Scientist: The site on this stress-response A/B barrel domain-containing protein from Mycobacteriaceae mixes charged, amide and hydrophobic side chains along a mostly helical stretch. How can a nanobody cover the greasy parts while satisfying the polar groups beside them?

The target sequence is: MPFTHIVMFKWKDESFAGQPVADALQAVVATVDGVQSYVCGPDINFSPGSVDFAVVGTFDDRDSFVAYRDHPEHQRIINEMIVPNLDTRTVAQLES

The starting nanobody is: EVQLVESGGGLVQAGGSLRLSCVASGIIFPDQYNAWYRQPPGNERDWVATITPTGPLEADSVKGRFTVSRDNAKNTLYLQMNSLEPEDTATYYCWDLEHVIWGQGTLVTVSS

Predicted starting complex, target first:
């Protein structure tokens, strides 16, 4: 059953550049099996009340998502790039 | 109220060991992703180690010397620090990803 993971961030400092985070995440995704689609990046601020950064990834199943989630390079991005700049984190996960 | 409280810091000689504890209150601490960060005097907060479902992950600077672990029954995250060096002097912070919260910190001073 395809597993869709959605996460949104707001940064402590709105001037923080999210594109390096997006580039790093895409590089990890390129090495992981079971990714059906993966879109991430700085929010384009098109609508009022939007966040600063979003990820939408669809995986073949829960196990494929877990392999991505626990990938050492994904964890390094979280620990070194995201967490130091993070104000809020909101998560939604769906199966279809 | 959700809180993370670190303890176990102190003054230790180079080559020595310390074990830090982080106790969560106001939440169940079964989060699979809990981490230690440190802030050396006059510097930014650096990642130290994270406990994950597949085991610990450590920053290169502490690999082989520090071990992160968690006791879910005690709602406590640990950092075992061995072979301490003066460069390890910092305030150590506990972090919980799911609740996006920091502890208040515990000071470790490593003297030569």
């Amino acid at each position: 059953m395809p597993f869709t993971h959605i996460v949104m961030f707001k940064w402590k400092d709105e001037s923080f550049a999210g594109q390096p985070v997006a580039d790093a995440l895409q590089a990890v995704v390129a090495t992981v099996d079971g990714v059906q689609s993966y879109v991430c990046g700085p929010d384009i601020n098109f609508s009022p009340g939007s966040v600063d950064f979003a990820v939408v990834g669809t995986f073949d199943d829960r196990d494929s998502f877990v392999a991505y989630r626990d990938h050492p390079e994904h964890q390094r991005i979280i620990n070194e790039m995201i967490v130091p700049n993070l104000d809020t984190r909101t998560v939604a996960q769906l199966e279809s | 109220e959700v809180q993370l409280v670190e303890s176990g810091g102190g003054l230790v000689q180079a080559g020595g060991s310390l074990r830090l504890s982080c106790v969560a209150s106001g939440i169940i601490f079964p989060d699979q992703y809990n981490a230690w960060y440190r802030q050396p005097p006059g510097n930014e907060r650096d990642w130290v180690a994270t406990i994950t479902p597949t085991g610990p992950l450590e920053a290169d600077s502490v690999k082989g010397r520090f071990t992160v672990s968690r006791d879910n029954a005690k709602n406590t995250l640990y950092l075992q620090m061995n072979s301490l060096e003066p460069e390890d002097t910092a305030t150590y912070y506990c972090w919980d990803l799911e609740h996006v919260i920091w502890g208040q910190g515990t000071l470790v001073t490593v003297s030569s």

Colleague: We can follow substitutions made on the template, meaning the best design so far. All structures and effects here are computed, and none is confirmed by experiment. Numbering is sequential along each chain, with no antibody scheme.

Scientist: What about the nanobody's Leu97Tyr, in CDR3? The leucine rests against the target's Arg89.

Colleague: It is predicted to be neutral, so the template stands. Tyrosine hydrogen-bonds to Arg89 and also reaches the target's Ile78 and Val83, but the added contacts bring no evident benefit.

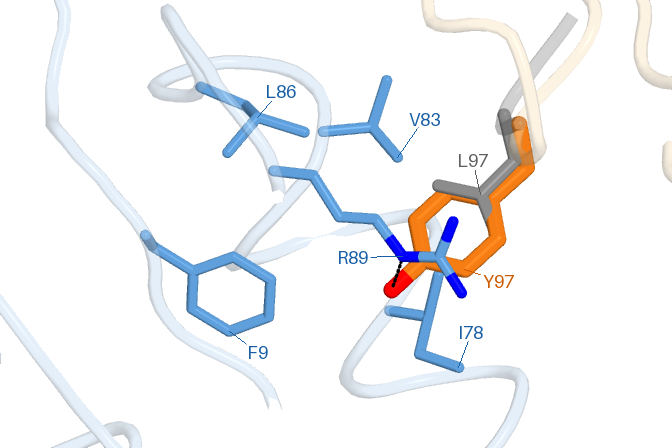
Leu97Tyr, with the old side chain gray, the new one orange, and target residues including Ile78, Val83 and Arg89 blue. Dashes in these pictures mark polar contacts in a single prediction; the text counts only contacts that most of the models share.

Scientist: And Leu97Ile, at that same contact with Arg89?

Colleague: That is predicted to impair binding. Isoleucine still touches Arg89, so the contacts leave this unexplained. Branching nearer the backbone may fit less well.

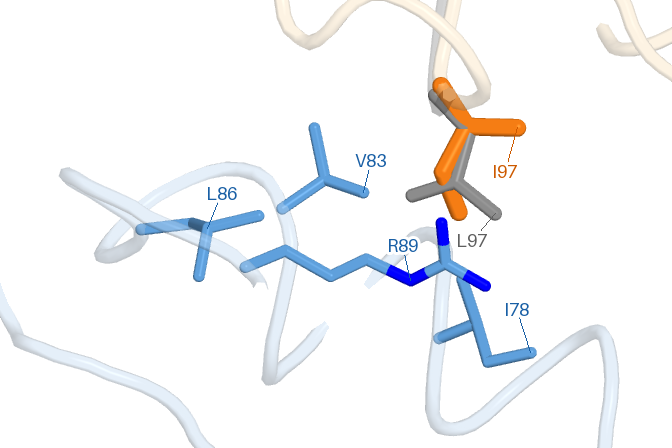
Leu97Ile with target Ile78, Val83, Leu86 and Arg89.

Scientist: In CDR1, Tyr33 hydrogen-bonds to the target's Arg69 and Asp70 and lies against Arg69 and Gln75. What does Tyr33Gln do?

Colleague: The modelled interface improves, and this becomes the template. Glutamine hydrogen-bonds to the target's Gln75 and Asn79, while the binder's Leu57 gains contact with target Pro72. A slimmer side chain that both donates and accepts hydrogen bonds may suit these amides.

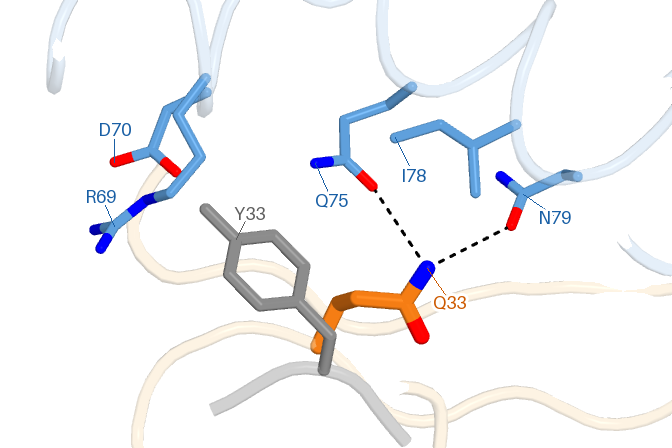
Tyr33Gln with target Arg69, Asp70, Gln75 and Asn79.

Scientist: Next come Glu58Thr and Leu97Asp together. The backbone of Glu58, in CDR2, hydrogen-bonds to target Arg76, and Leu97 now touches Ile78 as well as Arg89.

Colleague: The pair gives a predicted loss. Asp97 forms a salt bridge and a backbone hydrogen bond with Arg89 but leaves Ile78, and Thr58 only grazes Arg76. The binder's Thr52, Leu57 and Trp95 also lose packing. The charge pair apparently cannot compensate, though neither substitution can be blamed alone.

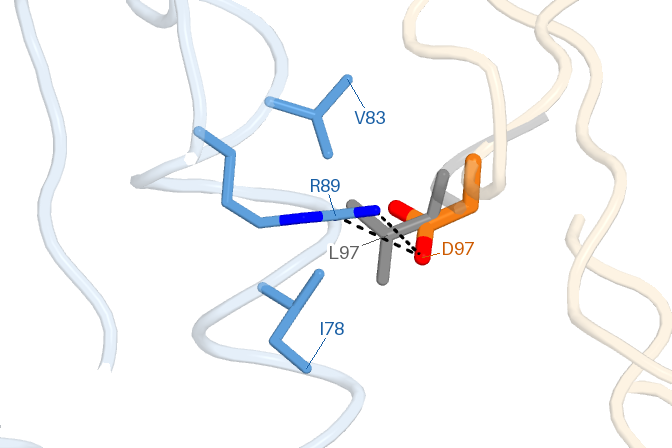
Leu97Asp with target Ile78, Val83 and Arg89.

Scientist: What about Thr50Ile with Glu58Asp? Thr50, in CDR2, sits against target Asn79 and hydrogen-bonds to it, while Glu58 has its backbone bond to Arg76.

Colleague: The modelled interface deteriorates sharply, leaving no reliable placement of the nanobody. Isoleucine has no hydroxyl to offer Asn79, which could matter, but Asp58 may contribute too.

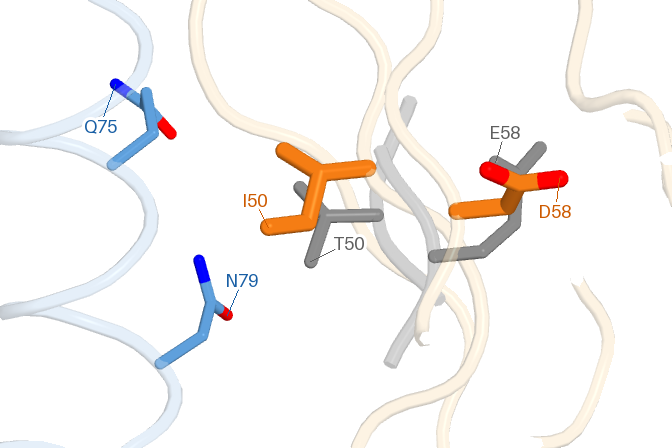
Thr50Ile and Glu58Asp with target Gln75 and Asn79.

Scientist: Suppose that partner of Asn79 changes alone, as Thr50Met?

Colleague: A large predicted loss follows, again without a trustworthy binding arrangement. Both replacements are bulkier than threonine and lack its hydroxyl, suggesting that this spot needs a small hydrogen-bonding residue.

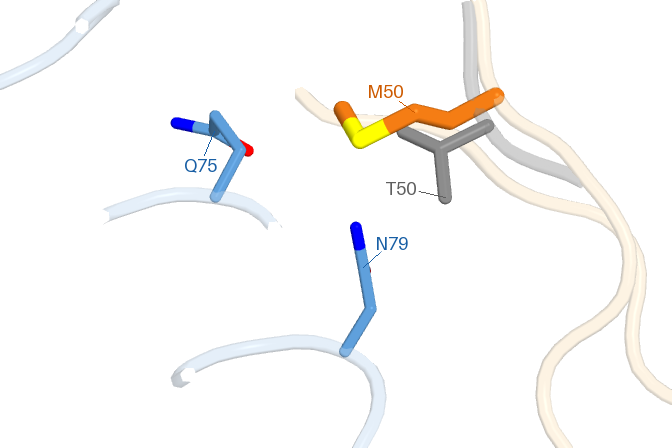
Thr50Met with target Gln75 and Asn79.

Scientist: Then Thr52Ile with Trp95Lys? Thr52 in CDR2 touches target Gln75, and Trp95 in CDR3 covers target Val83 and Leu86.

Colleague: Together they are predicted to be strongly deleterious. Ile52 stays against Gln75 and the binder's Tyr37 gains a hydrogen bond to Asn79, but Lys95 touches only Val83. Trading a broad ring for a charged chain on a hydrophobic patch is a plausible cause, though it is not isolated here.

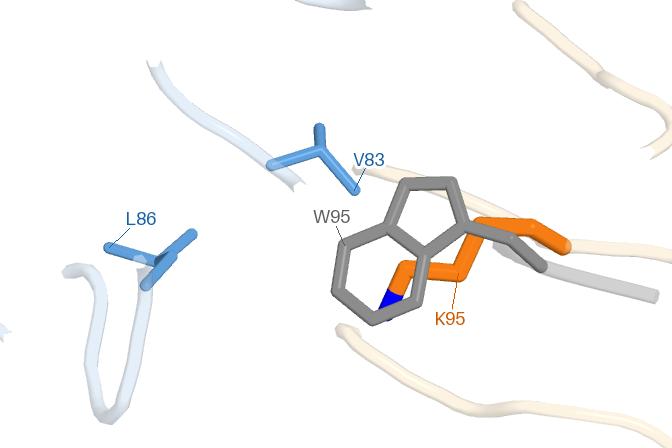
Trp95Lys with target Val83 and Leu86.

Scientist: Val100 in CDR3 only brushes the target's Leu86, Asp87 and Arg89. How does Val100Glu fare?

Colleague: It is predicted to impair binding. Glutamate skims target Thr88 and Arg89 without a salt bridge, and Trp95 loses Leu86, although Tyr37 again gains a bond to Asn79. An unpaired charge may unsettle the edge of the hydrophobic patch.

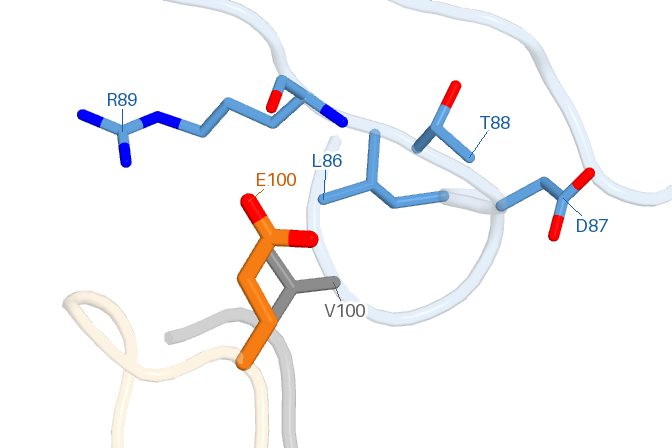
Val100Glu with target Leu86, Asp87, Thr88 and Arg89.

Scientist: And Leu97Lys, where leucine contacts Ile78 and Arg89?

Colleague: The predicted loss is large, and the complex can no longer be modelled with confidence. A positive charge beside Arg89 may be repelled, and would be a poor partner for Ile78.

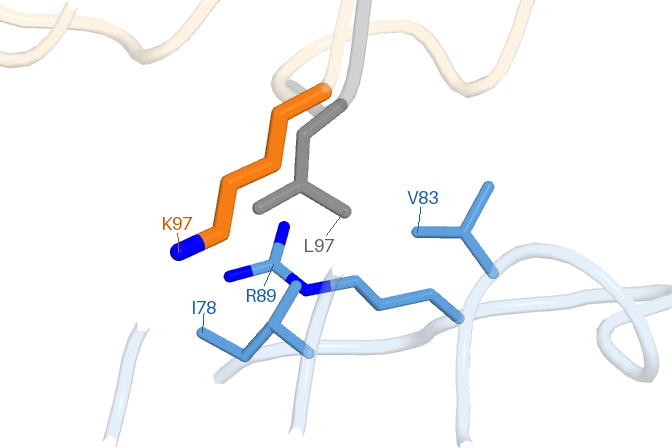
Leu97Lys with target Ile78, Val83 and Arg89.

Scientist: What of Ala35Gly with Pro53Glu? Ala35 in CDR1 scarcely reaches Asn79, and Pro53 in CDR2 leans on Asp70.

Colleague: The combination is predicted to be neutral and is not carried forward. Gly35 has no lasting contact. Glu53 makes a salt bridge with Arg69 but also sits near the negative Asp70, so attraction and repulsion may cancel. The binder's Thr54 gains contact with Asp70, while Leu57 loses Pro72 and Leu97 loses Ile78.

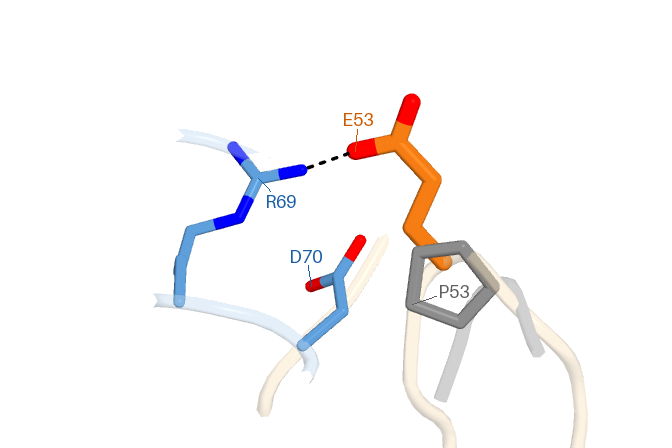
Pro53Glu with target Arg69 and Asp70.

Scientist: Neither Gly55 nor Pro56, in CDR2, touches the target consistently. What happens with Gly55Val and Pro56Thr?

Colleague: They bring a predicted gain, and both enter the template. Val55 settles against Asp70, while Thr56 stays out of steady contact. Thr52 gives up its packing on Gln75, and both it and Thr54 now hydrogen-bond to Asp70. The pair may reshape the loop so that existing hydroxyls meet the carboxylate, but their shares cannot be separated.

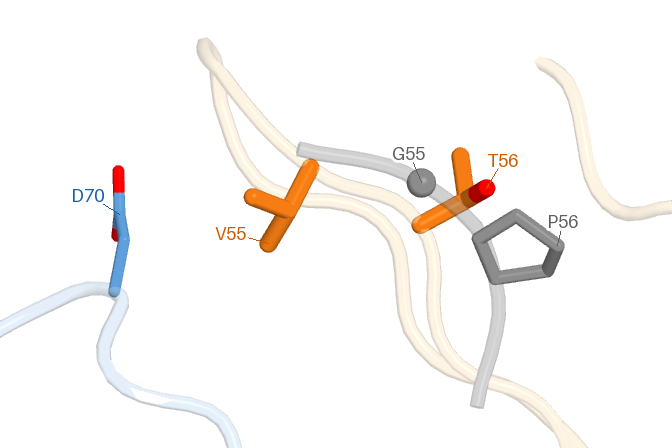
Gly55Val and Pro56Thr with target Asp70.

Scientist: Ile28 in CDR1 also lacks a stable target contact. What does Ile28Ser do?

Colleague: It is predicted to improve binding and joins the template. Serine makes no steady contact either, while Gln33 gains packing against Arg69 and loses its bond to Asn79. An indirect effect on the loop is possible, but the contacts offer no clear explanation.

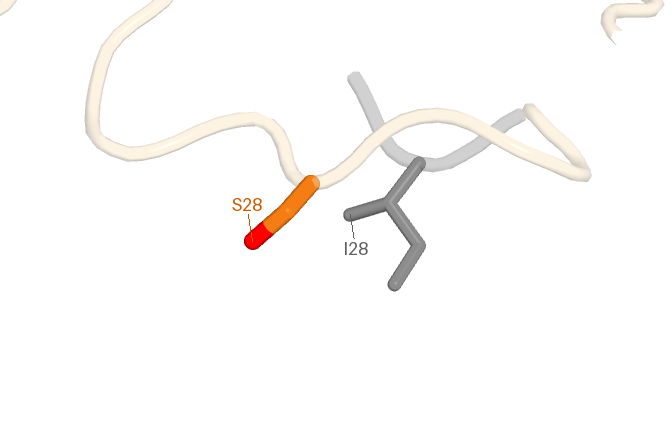
Ile28Ser, with no target residue close enough to be drawn.

Scientist: How does Leu97Tyr behave on this template, with leucine still against Ile78 and Arg89?

Colleague: This time it is predicted to be deleterious. Tyrosine touches Ile78, Val83, Leu86 and Arg89, and the binder's Glu98 gains a salt bridge with Arg89. The earlier hydrogen bond from tyrosine is absent, but the cause is unclear. A substitution's effect can depend on its template, and more contact need not mean better fit.

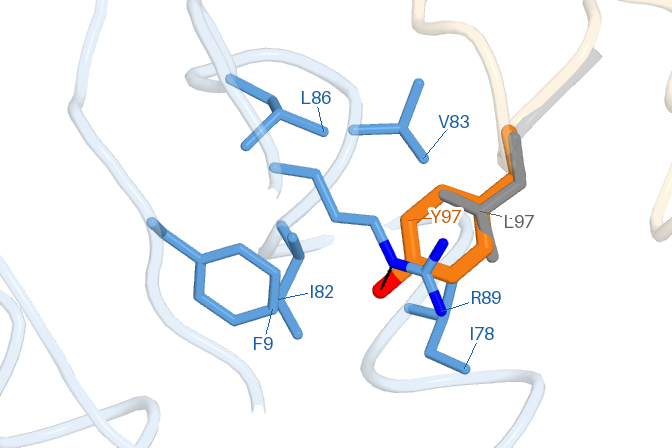
Leu97Tyr with target Ile78, Val83, Leu86 and Arg89.

Scientist: And Leu57Val together with Leu97Tyr? Leu57 in CDR2 spans Pro72 and Gln75, and Leu97 has the same partners as before.

Colleague: The modelled interface deteriorates greatly. Tyr97 makes the same packing contacts as in the previous trial, but Val57 no longer reaches Pro72, and Trp95 loses Leu86. Since tyrosine alone is less damaging, the shorter side chain at 57 probably adds to the loss.

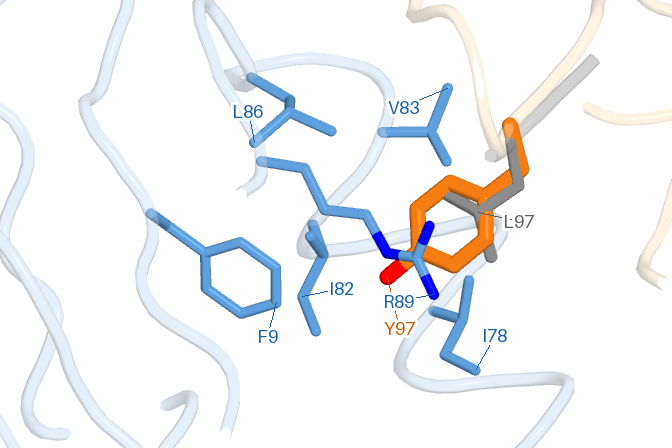
Leu97Tyr with target Ile78, Val83, Leu86 and Arg89.

Scientist: What about Leu97Gln, facing Ile78 and Arg89?

Colleague: That is predicted to impair binding severely. Glutamine keeps Arg89 but loses Ile78. Given that isoleucine and tyrosine also fail to improve on leucine, both shape and nonpolar character seem to matter.

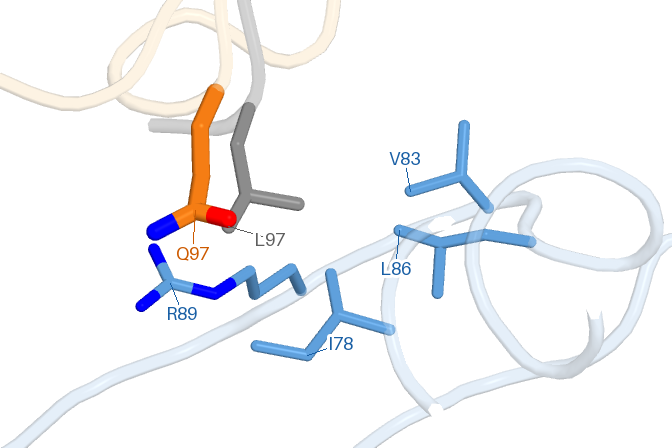
Leu97Gln with target Ile78, Val83, Leu86 and Arg89.

Scientist: And Gln33Tyr with Thr52His? Gln33 lies against Arg69 and hydrogen-bonds to Gln75, while Thr52 touches and hydrogen-bonds to Asp70.

Colleague: The result is a large predicted loss. Tyr33 merely rests on Gln75, and His52 hardly reaches Asp70 or Gln75. The binder's Pro53, Leu97 and Val100 lose contacts too. The rings may disrupt the hydrogen-bonded fit, consistent with the earlier preference for glutamine, though this trial cannot divide the effect.

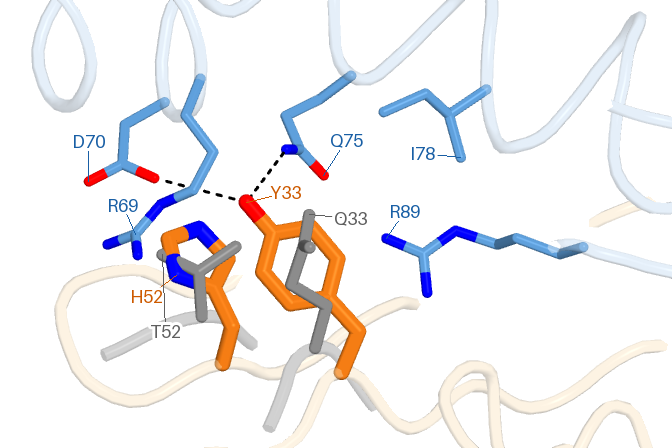
Gln33Tyr and Thr52His with target Arg69, Asp70 and Gln75.

Scientist: Which design comes out best overall?

Colleague: The one carrying Ile28Ser, Tyr33Gln, Gly55Val and Pro56Thr. Its interface is confidently modelled and predicted to be much better than the starting one.

Its sequence is: EVQLVESGGGLVQAGGSLRLSCVASGISFPDQQNAWYRQPPGNERDWVATITPTVTLEADSVKGRFTVSRDNAKNTLYLQMNSLEPEDTATYYCWDLEHVIWGQGTLVTVSS

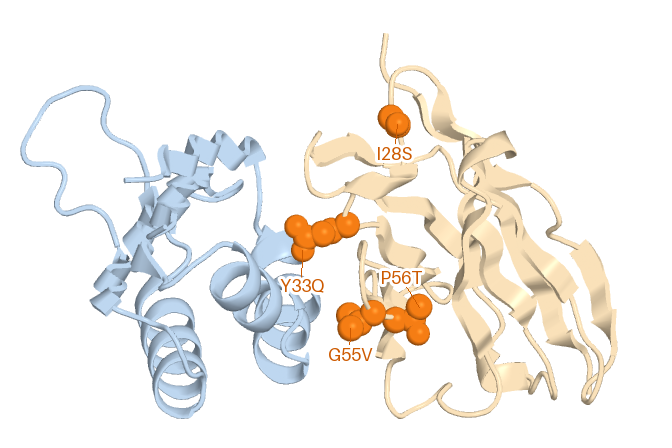
The whole final complex, with the target pale blue, the binder pale orange, and side chains that differ from the start as orange spheres.

Scientist: So what does this target want from a binder?

Colleague: Along the helical stretch, the predictions favor compact, uncharged hydrogen-bonding side chains: the binder's Gln33 for target Gln75, Thr50 for Asn79, and Thr52 and Thr54 for Asp70. Val55 with Thr56 accompanies that Asp70 arrangement, and serine is preferred to isoleucine at 28.

They also favor nonpolar cover of the right shape: Leu57 reaching target Pro72, Trp95 over Val83 and Leu86, Leu97 against Ile78 and Arg89, and Val100 at the edge. In the framework, Tyr37 contacts Asn79 and Val83, Trp47 meets Arg76, Asn79 and Glu80, Trp102 touches Val83, and Asp60 pairs with Arg76, though no trial varies these.

The predictions argue against bulky nonpolar residues at 50, a shorter side chain at 57, polar replacements at 97, and new charges around the hydrophobic patch. Despite the target's arginines, no trial that adds a salt bridge gives a predicted gain.